# Reading the interface between a nanobody and a bacterial nucleotidyltransferase

The nanobody in this study covers a mixed surface on its target, a bacterial nucleotidyltransferase family protein. Strands carry both nonpolar and charged side chains, while nearby helices and loops add aromatic and polar groups. All structures and binding effects described here are computed, and only experiments could confirm them.

Target sequence: MNQGISMLDTLRDFVTRIGGLGIEYMISGSYAMSVYGEIRTTRDIDVVIELRREDVLRFAEAFRDGYYVSDDSIRSAISRRSMFNMVSHEYGGKIDCIIGKDSVFARESFGRRRRANIADGEVWVTTKEDLILAKLNWARDTHSGMQIRDIANLTDSDYDAEYVEGWIENLGLEGIWSEVTAWKTQREKTEG

Starting nanobody sequence: EVQLVESGGGLVQPGGSLTLSCAASGFTVSGGLNAWYRQAPGKKRELVAGIDAYGATYYMDSVKGRFTISRDNAKNSVYLQMNSLRAEDTAVYYCATPLPSFGESVEVWGQGTLVTVSS

In the starting model, the binder's third complementarity-determining region (CDR3) reaches from target strand residues M83, K94 and D96 to the helical surface around W138. CDR1 lies against target M83 through N85, CDR2 meets target S73 and V87, and the framework touches target R43. Each design is made from the best design so far and compared with it.

## 1. S105->N

S105->N in CDR3 is predicted to weaken binding severely. The original serine rests against target M83, D96 and I98 and forms a hydrogen bond with D96. Asparagine can also form hydrogen bonds, but its larger amide may not fit here. The variant has no reliable pose to check this against, and serine stays.

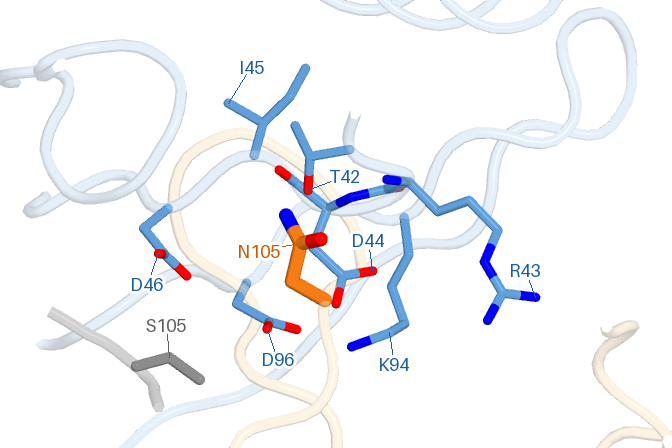
S105->N laid onto the earlier pose, with the old side chain gray, the new one orange and target residues, including D46, K94 and D96, blue. These views use one predicted model apiece and draw its polar contacts as dashes; the text goes by what most predictions agree on, which may be fewer bonds.

## 2. E107->R

Computed binding goes down with E107->R in CDR3. The glutamate sits near the like charges of target D44 and D96, but also forms a salt bridge with target K94. Arginine cannot be placed with confidence. Plausibly, losing the bridge and facing a positive lysine costs more than the aspartates can repay.

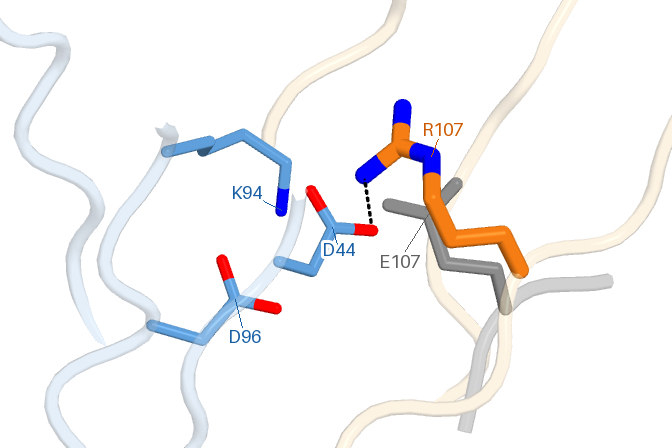
E107->R beside target D44, K94 and D96.

## 3. P100->Y

The CDR3 mutation P100->Y is inferior by the score. Proline lies against target M83 and restricts the backbone of its own loop. Tyrosine removes that restraint and adds bulk, either of which could disturb the fit, although the variant's pose is uncertain.

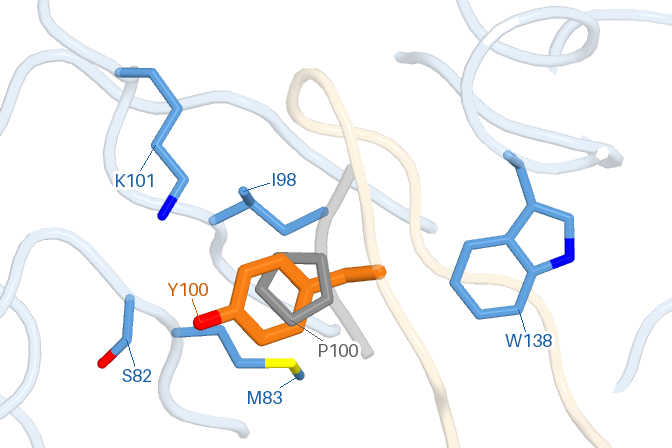
P100->Y with target S82, M83, I98 and W138.

## 4. F102->V

F102->V is predicted to impair binding. This CDR3 phenylalanine nestles among target F105, A134, N137 and L171, a largely nonpolar helical patch. No dependable pose emerges for valine, but its short side chain probably cannot cover the surface that the ring does.

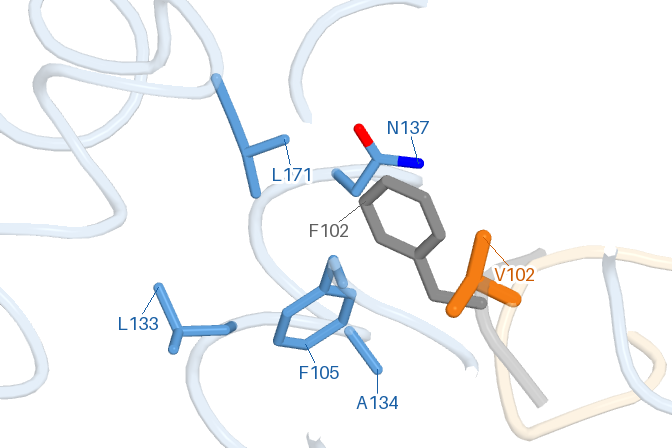
F102->V among target F105, A134, N137 and L171.

## 5. F102->R

At the same position, F102->R is predicted to be strongly deleterious. A long, charged side chain replaces the ring that lies against target F105 and L171. Its contacts are unresolved, though arginine's length and the cost of burying a charge are both reasonable explanations.

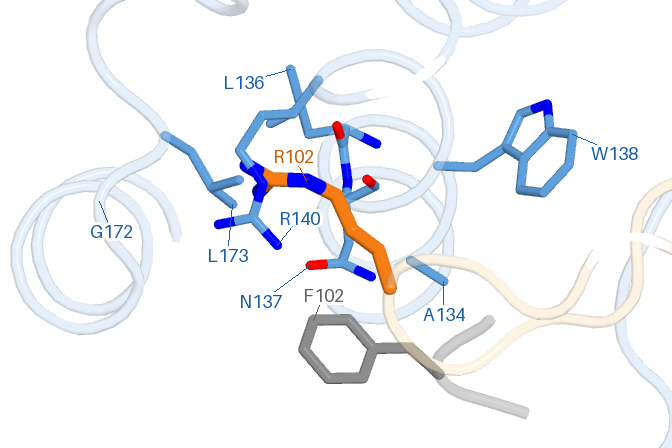
F102->R laid onto the earlier pose, near target A134, N137, W138 and R140.

## 6. F102->I

With F102->I, computed binding goes down. Isoleucine is hydrophobic, as phenylalanine is, yet the model cannot settle how it would meet target F105, A134 and L171. The outcome suggests that shape matters here, with a branched chain a poor substitute for a flat ring.

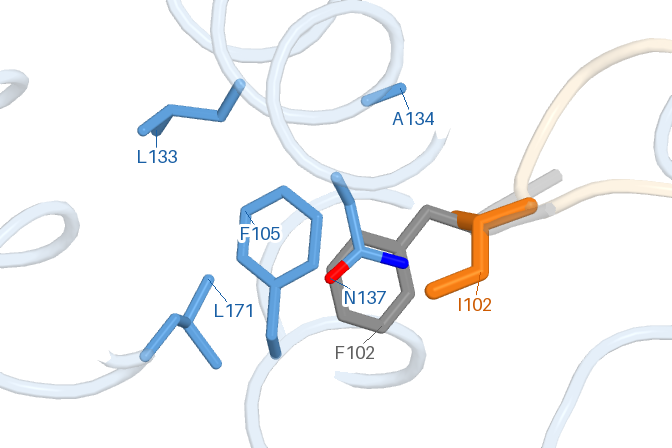
F102->I surrounded by target F105, L133, A134 and L171.

## 7. G103->D

G103->D in CDR3 is predicted to weaken binding. Glycine only grazes target S28, V48 and I98, but sparse contact does not guarantee spare room. Aspartate might push a charge toward nonpolar side chains or disfavor a backbone turn that glycine allows. Without a trustworthy pose, these possibilities cannot be separated.

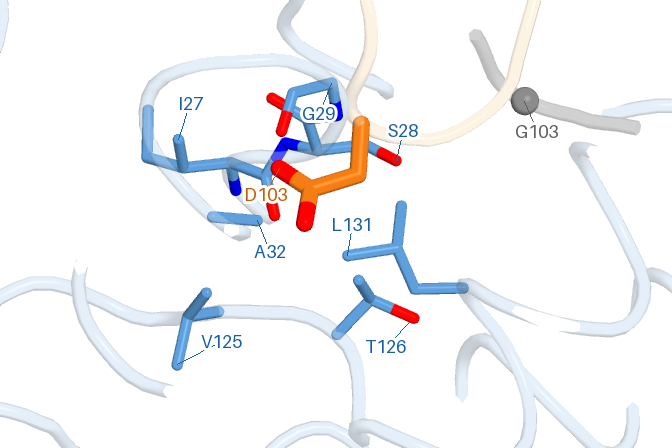
G103->D laid onto the earlier pose, near target I27, S28, G29 and L131.

## 8. Y58->R

In CDR2, Y58->R is predicted to be deleterious. The tyrosine leans on target V87, whose nonpolar side chain offers nothing to a positive charge. Arginine's placement is uncertain, so the loss of ring packing is a likely cause rather than an established one.

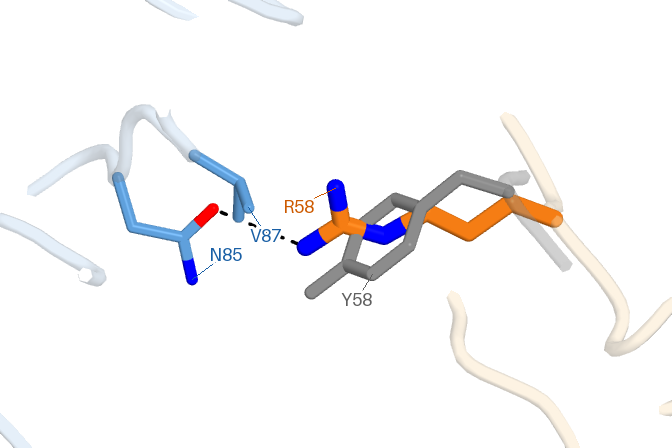
Y58->R next to target N85 and V87.

## 9. S105->R

Computed binding goes down sharply with S105->R. Arginine could in principle pair with target D96, but the serine already hydrogen-bonds to that residue while tucked against target M83 and I98. The variant yields no convincing pose. Together with the asparagine result, this points to a tight size limit at binder position 105.

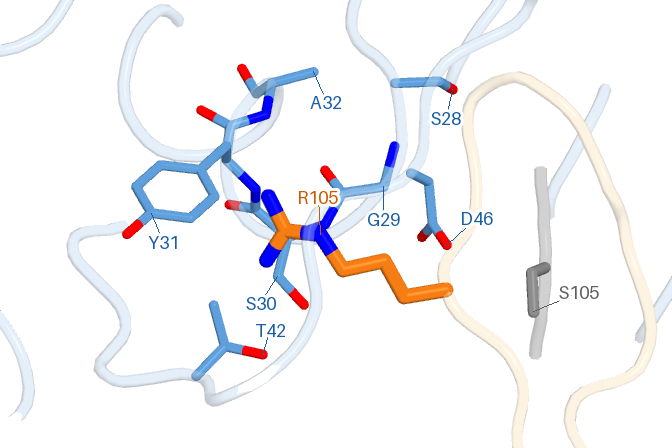
S105->R laid onto the earlier pose, near target S28, G29, T42 and D46.

## 10. S101->L

The design carrying S101->L in CDR3 is inferior by the score. Serine forms a hydrogen bond with target N137 and touches target W138. Leucine's side chain cannot make that bond and may crowd the helix, though its position is not reliably modelled.

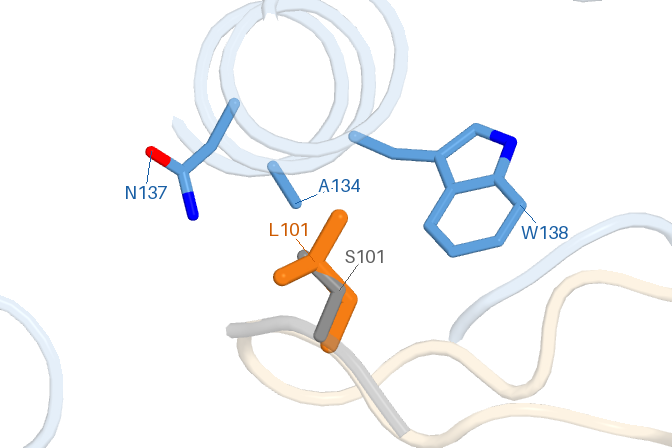
S101->L facing target A134, N137 and W138.

## 11. F102->Y

F102->Y is predicted to impair binding. Tyrosine adds only a hydroxyl to the ring that sits among target F105, A134, N137 and L171. The resulting pose is unclear, but the patch may lack room or a hydrogen-bond partner at the ring's tip. The starting nanobody remains the best design so far.

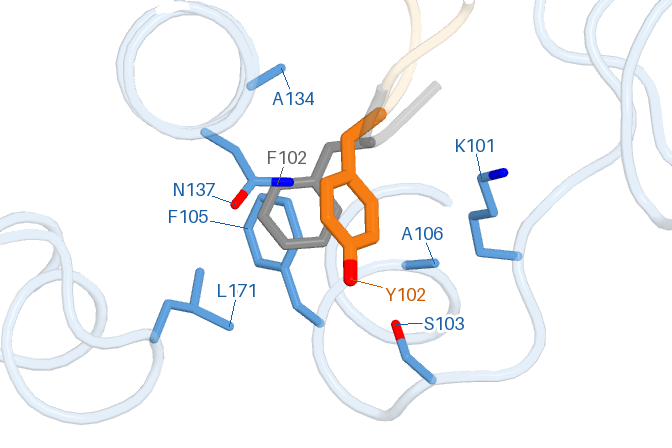
F102->Y with target F105, A134, N137 and L171.

## 12. L33->F

L33->F in CDR1 is predicted to strengthen binding. Leucine contacts target M83, F84 and N85, whereas phenylalanine keeps N85 and reaches target K94. The broad ring may cover this strand surface better, since a lysine's hydrocarbon stem can pack against an aromatic face.

Elsewhere, binder S101 loses its hydrogen bond to target N137, and binder V108 no longer touches target W138, so neither contact appears essential. L33->F is carried forward in the new best design so far.

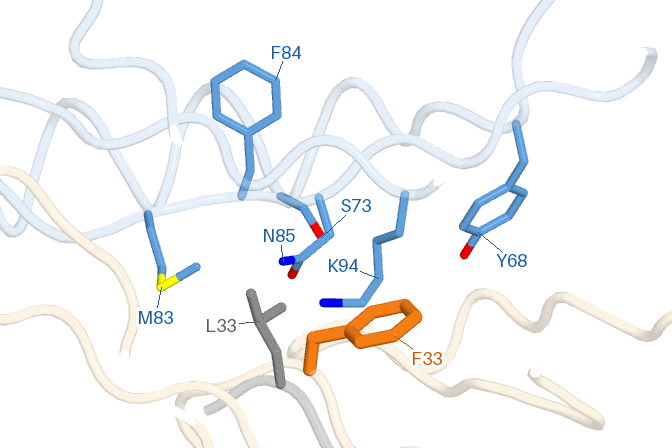
L33->F near target M83, F84, N85 and K94.

## 13. Y58->V

Added to that design, Y58->V makes computed binding go down. Binder Y58 now rests against target Y68 as well as V87, and valine keeps the same partners. The contacts alone therefore do not explain the decline, though a smaller side chain may cover those residues less fully. Tyrosine is retained.

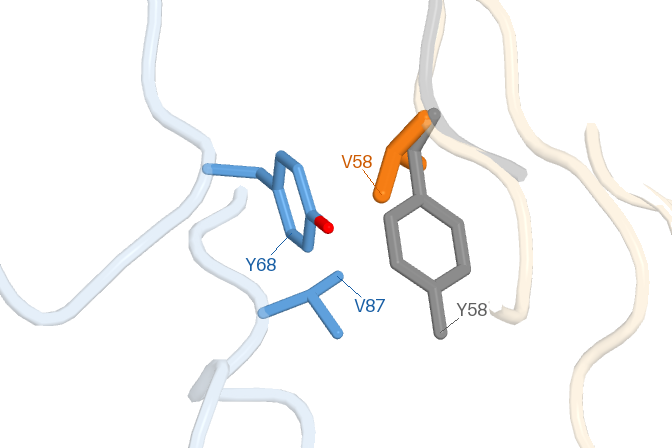
Y58->V beside target Y68 and V87.

## 14. P100->Y

With binder F33 in place, P100->Y is again predicted to be deleterious. Tyrosine keeps proline's contact with target M83 and adds target S82. Binder S101 regains its hydrogen bond to target N137, and binder E104 settles against target K135 and away from target D46. Meanwhile, binder P98 loses touch with target M83.

Most of these changes look favorable, so they do not account for the result. Proline's restraint on the loop may be worth more than the added contacts, and it stays.

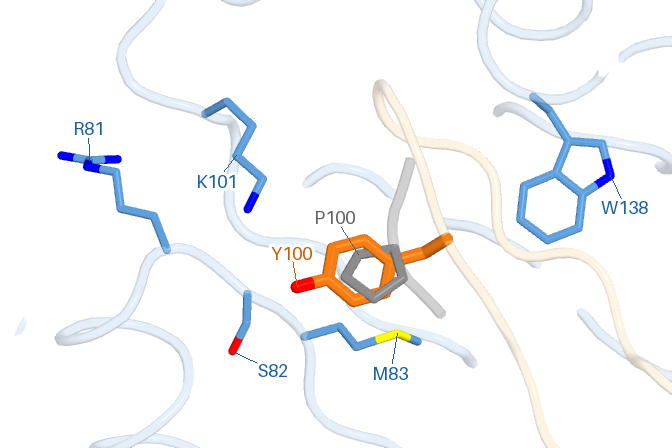
P100->Y with target R81, S82, M83 and W138.

## 15. Y58->F

Y58->F is predicted to be neutral. Phenylalanine preserves the packing against target Y68 and V87, and binder F33 also comes into contact with V87. Read alongside arginine and valine, this suggests that the ring is the useful part and the hydroxyl contributes little. The best design so far keeps its tyrosine.

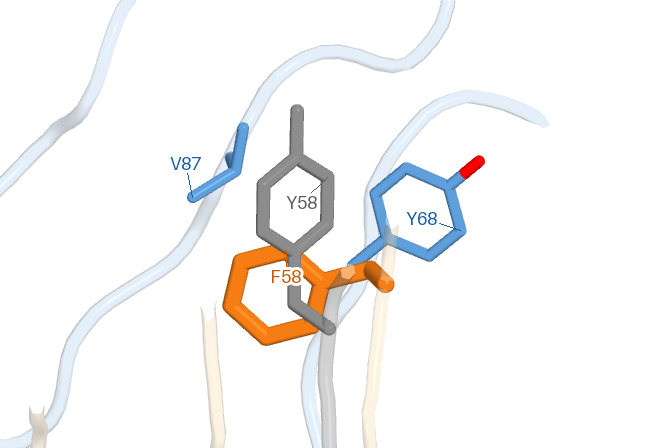
Y58->F alongside target Y68 and V87.

## 16. P98->S

P98->S in CDR3 is predicted to improve binding greatly. Proline touches target M83, whereas serine forms a hydrogen bond with target K94, the lysine that binder F33 and E107 also engage. A small hydroxyl is well suited to accepting a bond from lysine's charged tip.

The changes spread beyond CDR3. Binder F33 gains contact with target V87, and binder Y54 shifts from target D72 to A77 and R80. In the framework, K44 leaves target Q3, and R45 no longer holds its charge close to target R43. The gain may reflect both the new bond and a freer backbone that lets the nanobody seat differently. P98->S is carried forward with L33->F.

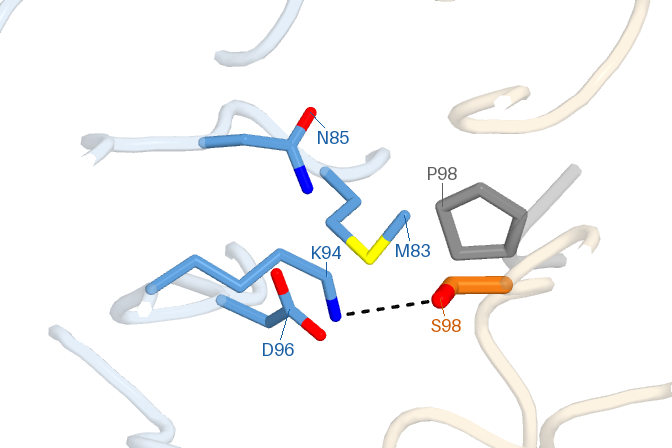
P98->S near target M83, N85, K94 and D96.

## 17. F102->H

Computed binding is essentially unchanged by F102->H. Histidine keeps the contacts with target A134 and N137 but gives up F105 and L171. Elsewhere, binder Y37 meets target R43, and the backbones of binder L47 and G103 form hydrogen bonds with the target G92 backbone and target S28, respectively.

A compact, flat ring may preserve enough of the fit for these additions to offset the losses. The other mutations at this position lack binder F33 and S98, so the comparison with them is imperfect. Phenylalanine is kept.

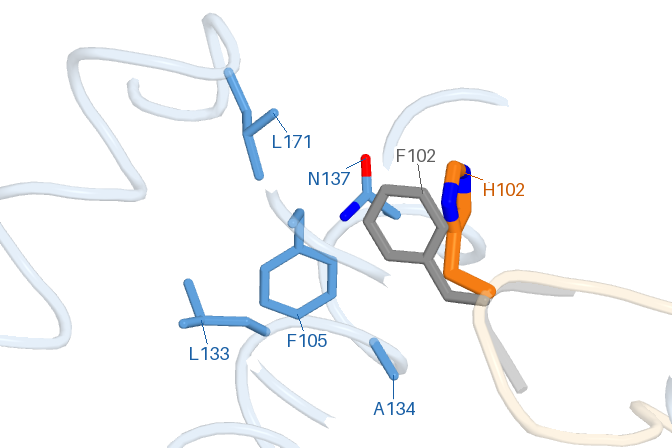
F102->H among target F105, A134, N137 and L171.

## The best design and what the target favors

The best design overall is L33->F + P98->S, which is far superior to the start by the score and has a confidently modelled interface.

Final nanobody sequence: EVQLVESGGGLVQPGGSLTLSCAASGFTVSGGFNAWYRQAPGKKRELVAGIDAYGATYYMDSVKGRFTISRDNAKNSVYLQMNSLRAEDTAVYYCATSLPSFGESVEVWGQGTLVTVSS

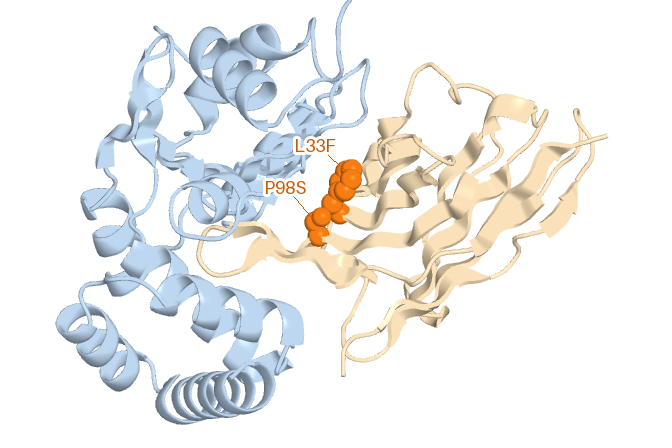
The whole final complex, with the target pale blue, the binder pale orange and the side chains from L33->F + P98->S as orange spheres.

The predictions favor a binder that surrounds target K94 with complementary chemistry: a ring at position 33, a small hydrogen-bonding side chain at 98 and a negative charge at 107. In the rest of CDR3, they favor serine at 105 against target D96, proline at 100 against target M83, and small residues at 101 and 103. Binder position 102 appears to need a compact aromatic ring, with phenylalanine filling the helical patch and histidine tolerated in the final design.

In CDR2, either tyrosine or phenylalanine at 58 suits target Y68 and V87. Binder D52 and Y54 on the helix around target S73, and binder L99 and V106 on target W138, also support the modelled interface, although no mutation tests them.

The predictions argue most strongly against enlarging binder S105 or placing arginine at 102. They also disfavor branched side chains or tyrosine at 102, tyrosine at 100, leucine at 101, aspartate at 103, charge reversal at 107 and removal of the ring at 58.